Editing a minibinder against a Streptomyces tetratricopeptide repeat protein

The binder covers a mostly helical surface of a Streptomyces tetratricopeptide repeat protein, where alanine, leucine and tyrosine side chains lie among charged ones. It has 64 residues and meets this surface mainly through helices 2 and 3.

Target: MLSAPHMDGDRDHPDRACALVRYSHLLHDQGNTEAALTEVKNAIRIYTEKYGSQHPYVAEARYRRALIRKGSASGGRPPRWREDLVTAREIYLRVHPQDHPLIRRIEEELGDDPGPAPGGSPDERHP

Starting binder: SRRRFRRLLSSVSVDNVPDSPEEFAELFDELLELAVGNEEELEEGLDAFEAAMREFRRRRRRRR

Computed backbone of the complex, before any changes:
Amino acid sequence: MLSAPHMDGDRDHPDRACALVRYSHLLHDQGNTEAALTEVKNAIRIYTEKYGSQHPYVAEARYRRALIRKGSASGGRPPRWREDLVTAREIYLRVHPQDHPLIRRIEEELGDDPGPAPGGSPDERHP
Amino acid sequence: SRRRFRRLLSSVSVDNVPDSPEEFAELFDELLELAVGNEEELEEGLDAFEAAMREFRRRRRRRR
Repeated sequence: MLSAPHMDGDRDHPDRACALVRYSHLLHDQGNTEAALTEVKNAIRIYTEKYGSQHPYVAEARYRRALIRKGSASGGRPPRWREDLVTAREIYLRVHPQDHPLIRRIEEELGDDPGPAPGGSPDERHP
Repeated sequence: SRRRFRRLLSSVSVDNVPDSPEEFAELFDELLELAVGNEEELEEGLDAFEAAMREFRRRRRRRR
């Protein structure tokens, strides 16, 4: 409805992709999971076309899509959200240390590595 | 409410961009919530977001 001929190109701006990721989570929180996945898919497309598939913005958008997919998963289907998280982690590891907060959050969502073990045994005596 | 959307949009789409990105993000989330189900309002909100992000980048450059 608001399409003017010169406006169609503006929909692919990276700042728009950032906003679309935020919008997708709002839609998901309101129960509009199908619309949420559509918007985050658009954001991933924009970031990939602008920056390439290995860019940290693509990783962030994949991480966000994984959260939407994981929260919506109700069946025993193979978990596509795990593929998103694995991909995002691989991208972030190329540019961040392993203990980066985003990498830690991704690993917590995967559940494969519960994180570092707590330090030593208690040295206190109990009654 | 389309009236509340217009008021909020006006407060962020003129030279009244909040001082912090965090404050703007909260206002923008409210704007998006009001635009749910209305493509015209969504497009207007997205345009305002782009303008605000340009201004935040401009302010960071001036401070450095």

All structures and binding effects here are computed predictions, not measurements. Each mutant is compared with the parent, the best design so far, and every edit is to the binder.

Mutant 1 is L31A+E50V. L31 in helix 2 has no stable target contact, while E50 in helix 3 rests against target H13 and D15. With these edits, the predicted hold loosens. No reliable bound arrangement emerges, so contacts cannot show which edit is responsible.

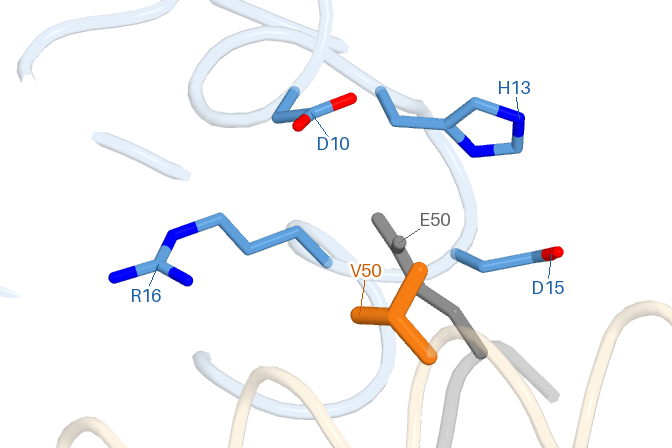
E50V near target D10, H13, D15 and R16, with the old side chain gray, the new one orange and target residues blue. Each close-up shows one of several predicted models, with close polar atoms joined by dashes; the text counts only contacts that most of the models share.

Mutant 2 is F28L+F56L. F28 in helix 2 covers target A19 and R22; F56 in helix 3 makes no lasting contact. The computed effect on binding is a reduction. The binder's placement becomes uncertain, perhaps because leucine cannot fill the ring's space over the small alanine.

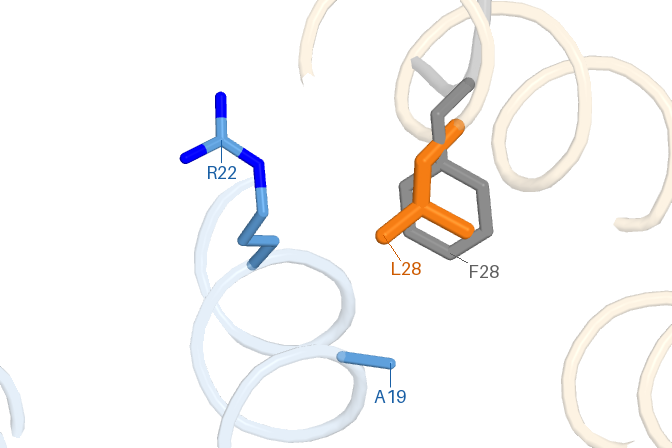
F28L beside target A19 and R22.

Mutant 3 is E33D+E43N+R57H. E33 in helix 2 grazes target L26 and Q30. In helix 3, E43 forms salt bridges with target R11 and R16, and R57 with target D15. Predicted binding is impaired. Docking is unresolved, plausibly because two complementary charges are gone.

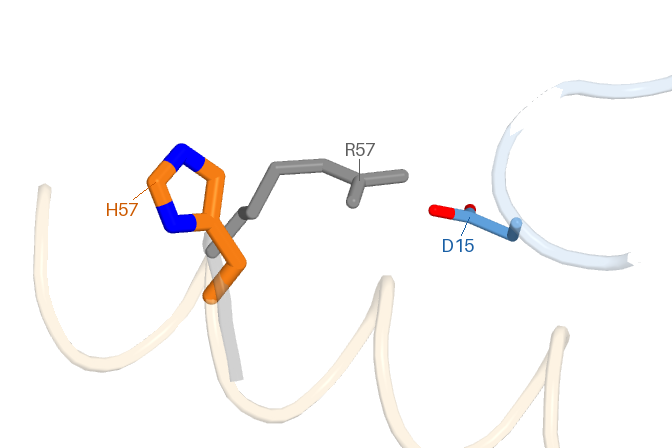
R57H beside target D15, overlaid on the parent's pose.

Mutant 4 is A25V+E40Y+E50D. A25 in helix 2 brushes target R22, E40 in helix 3 has no regular partner, and E50 meets target H13 and D15. Given these edits, the modelled grip weakens. No dependable geometry remains to explain why.

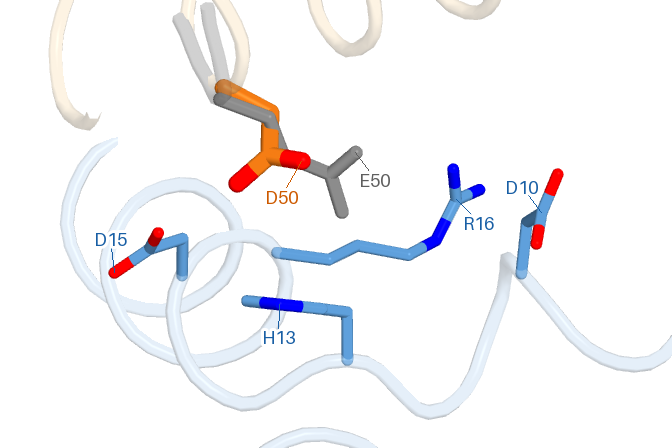
E50D near target D10, H13, D15 and R16, overlaid on the parent's pose.

Mutant 5 is F28Y+D29E+V36A. F28 covers target A19 and R22, neighbouring D29 pairs with that arginine, and loop residue V36 touches target Q30. The expected effect is reduced binding. The complex is poorly defined; even an added hydroxyl or a longer acid may disturb a close fit.

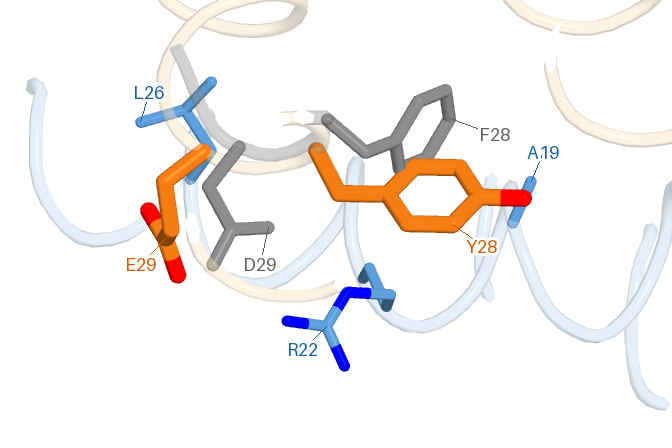
F28Y+D29E near target A19, R22 and L26, overlaid on the parent's pose.

Mutant 6 is A25T+E33I+L42Y+E43Q. A25 skims target R22, and E33 target L26 and Q30. L42 in helix 3 leans on target Y23, while E43 bridges to target R11 and R16. Computed binding is severely impaired. Placement is unreliable, possibly reflecting a crowded tyrosine and a lost charge.

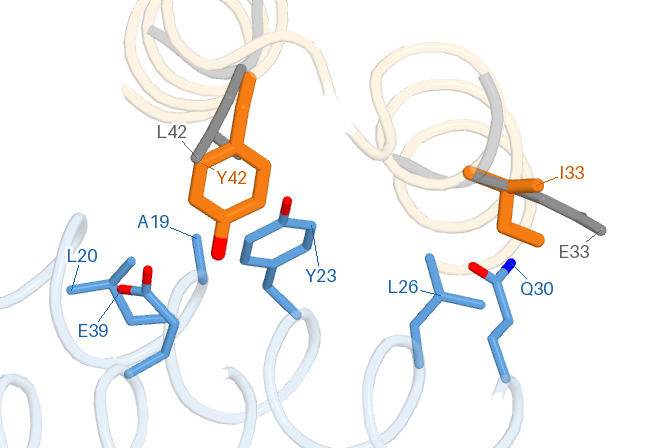
L42Y+E33I near target A19, L20, Y23, L26, Q30 and E39, overlaid on the parent's pose.

Mutant 7 is A35V+F49H. A35 in helix 2 just reaches target Y23, and F49 in helix 3 lies over target D15, C18 and A19. With both present, the predicted hold tightens, and this becomes the parent. V35 now presses against target Y23. H49 stays on target A19 and hydrogen-bonds to the backbone of target D15, while F28 loses target R22. Either the added nonpolar contact or the hydrogen bond could underlie the gain.

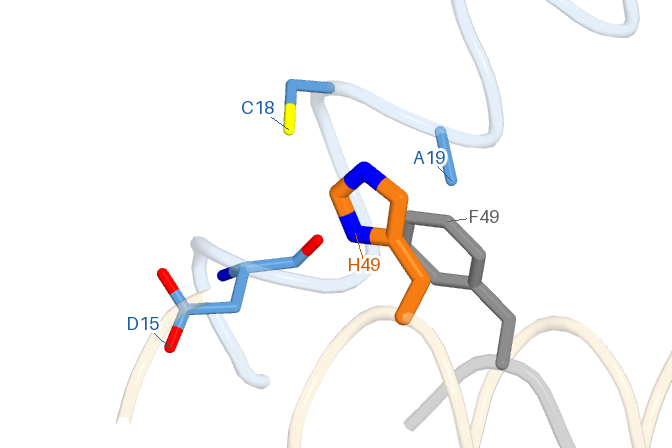
F49H beside target D15, C18 and A19.

Mutant 8 is P21A+L42F+H49R+R54Y. P21 in helix 2 has no stable contact, L42 meets target Y23, H49 holds target D15 and A19, and R54 in helix 3 grazes target D15. The modelled effect is a large reduction in binding. Docking is uncertain; bulkier residues at binder positions 42 and 49 may not fit.

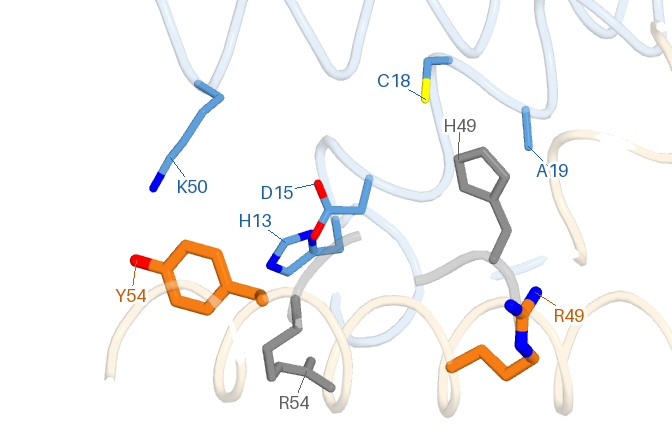
H49R+R54Y near target H13, D15, C18, A19 and K50, overlaid on the parent's pose.

Mutant 9 is E22W+F28V. E22 in helix 2 lacks a consistent partner, and F28 sits on target A19. Predicted binding is greatly impaired. No clear arrangement emerges. As with leucine, shrinking F28 may leave a gap, though the tryptophan could also contribute.

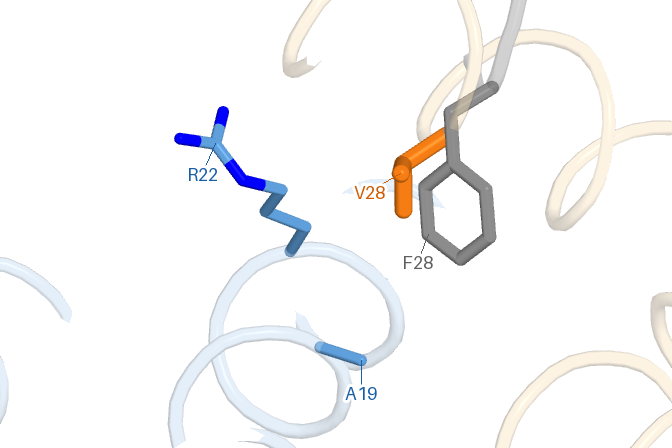
F28V beside target A19 and R22.

Mutant 10 is F28L+V36A+E50Y. F28 touches target A19, V36 target Q30, and E50 target H13, D15 and R16. With these edits, the computed hold loosens sharply. The complex is unresolved, perhaps because two nonpolar contacts shrink while a large ring enters elsewhere.

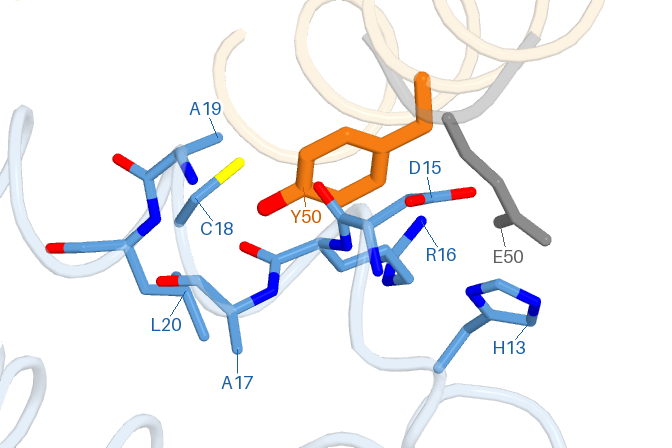
E50Y near target H13 and D15 through L20, overlaid on the parent's pose.

Mutant 11 is E33A+E50V+R54E. In this parent, E33 rests on target L26, E50 meets target H13, D15 and R16, and R54 brushes target D15. The predicted effect is an improvement, and all three edits carry forward. A33 only skims target L26, V50 keeps the glutamate's partners, E54 grazes target H13 and D15, and H49 gains target C18. Valine may relieve repulsion from target D15, but E50V also appears in the poorer mutant 1, so the accompanying edits or the parent evidently matter.

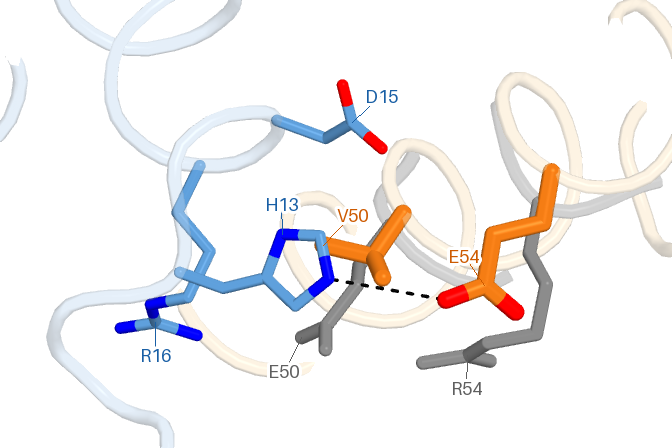
E50V+R54E beside target H13, D15 and R16.

Mutant 12 is L9A+M53R+R60A. M53 in helix 3 lies against target D15; L9 in helix 1 and R60 in helix 3 have no lasting contacts. Modelled binding is heavily impaired. Without a trustworthy placement the cause is unclear, though removing L9 might unsettle the binder's own fold.

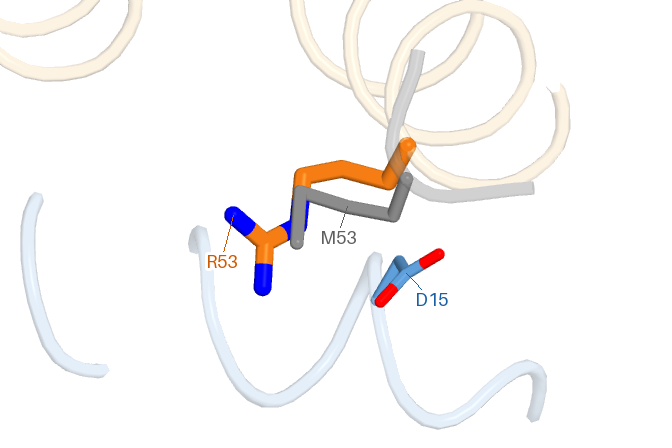
M53R beside target D15.

Mutant 13 is S11A+D15P+H49F+M53R. S11 in helix 1 and the binder's own D15, in a loop, make no stable contacts. H49 covers target D15, C18 and A19 and supplies the backbone hydrogen bond, while M53 touches target D15. Provided all four are present, the predicted hold tightens, giving a new parent. F49 covers the same residues without the hydrogen bond, R53 adds a salt bridge to target D15, and A11 and P15 remain unengaged. The bridge plausibly helps, although mutant 12 shows that M53R does not guarantee a gain.

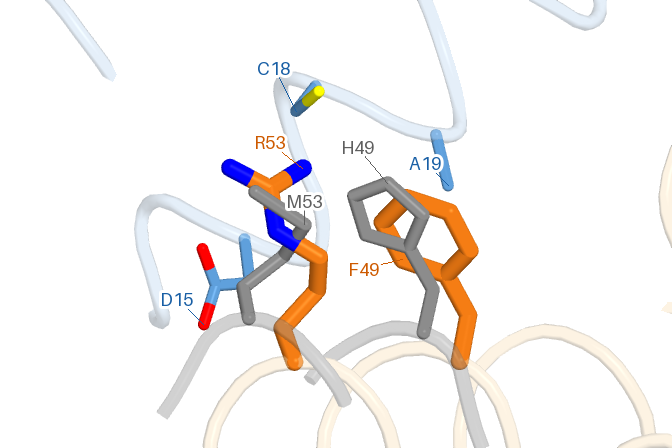
H49F+M53R beside target D15, C18 and A19.

Mutant 14 is D29Y+R57N. D29 forms a salt bridge with target R22, and R57 with target D15. The computed effect is a reduction in binding. Y29 settles on target L26, as does A33, and N57 disengages. V36 trades target L27 for Y23 and Q30. The added packing apparently cannot repay the lost charge pairs.

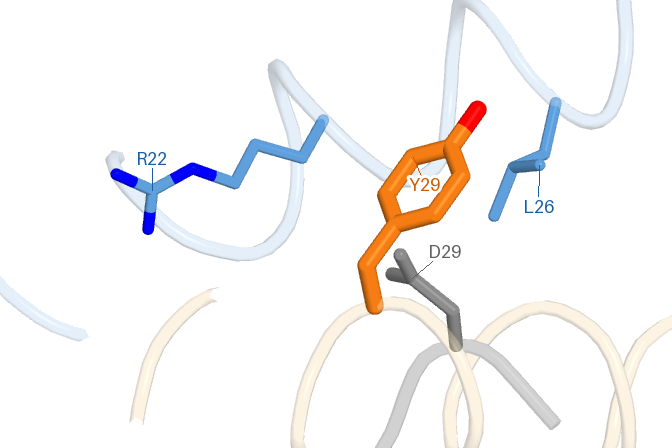
D29Y beside target R22 and L26.

Mutant 15 is S10R+P15E+A33V+L42V. S10 in helix 1 and P15 have no regular partners, A33 skims target L26 and Q30, and L42 meets target Y23. Expected binding is strongly impaired. R10 and E15 stay unengaged, V33 meets target L26, and V42 retains target Y23. F28 even gains target R22, and V36 target Y23 and Q30, so the contacts do not explain the loss.

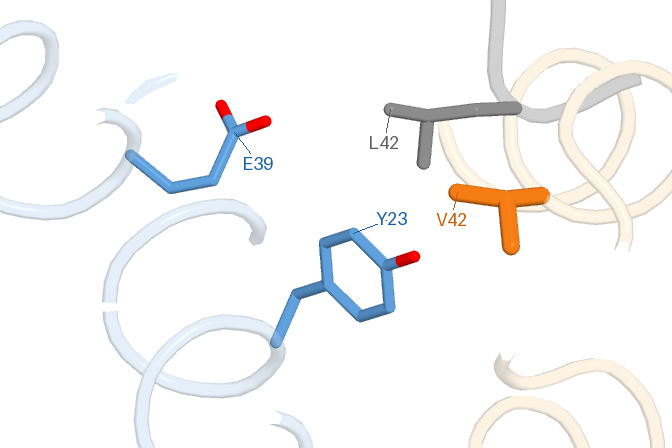
L42V beside target Y23 and E39.

Mutant 16 is L32Y+R53E+R57W. L32 in helix 2 nestles among target R22, Y23 and L26, while both binder arginines pair with target D15. With these edits, the predicted hold loosens greatly. Docking becomes uncertain. Tyrosine may overfill the leucine's site, and an acid replacing a base probably repels target D15.

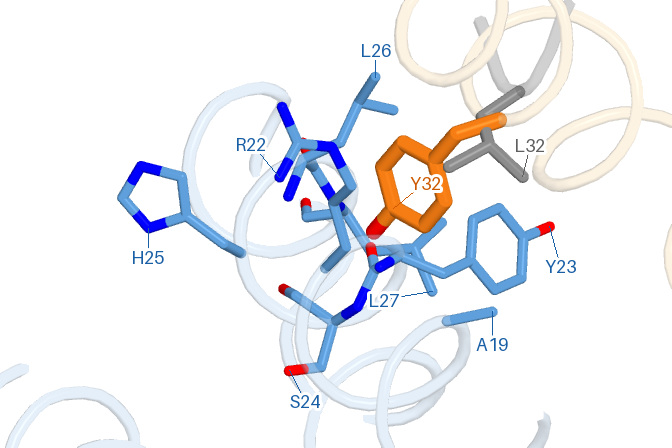
L32Y near target A19 and R22 through L27, overlaid on the parent's pose.

The best design is mutant 13, which differs from the start by S11A+D15P+E33A+A35V+E50V+M53R+R54E. It is predicted to bind far better than the start, with moderate confidence in its interface.

Final binder: SRRRFRRLLSAVSVPNVPDSPEEFAELFDELLALVVGNEEELEEGLDAFVAAREEFRRRRRRRR

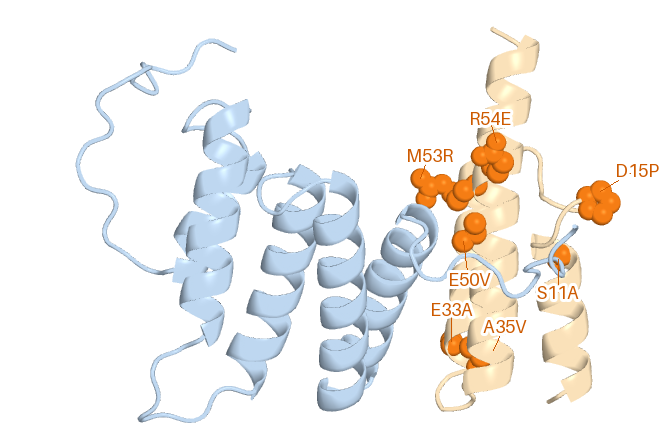
The final complex, with the target pale blue, the binder pale orange and side chains that differ from the start as orange spheres.

Against this target, the predictions favor a nonpolar centre flanked by complementary charges. Binder F28 covers target A19, L32 and L42 meet target Y23, L46 lies against target R16, A19 and L20, and V36 reaches target L27. Binder position 49 accepts phenylalanine or histidine over target D15, C18 and A19, with valine suitable beside it at 50. Around this centre, the favored binder has acids at 29 and 43 facing target R22 and R16, and arginines at 53 and 57 facing target D15.

The predictions disfavor mutants that replace F28, resize L42, enlarge L32 or remove those charge pairs. Since every mutant combines edits, each of these single-position preferences remains an inference.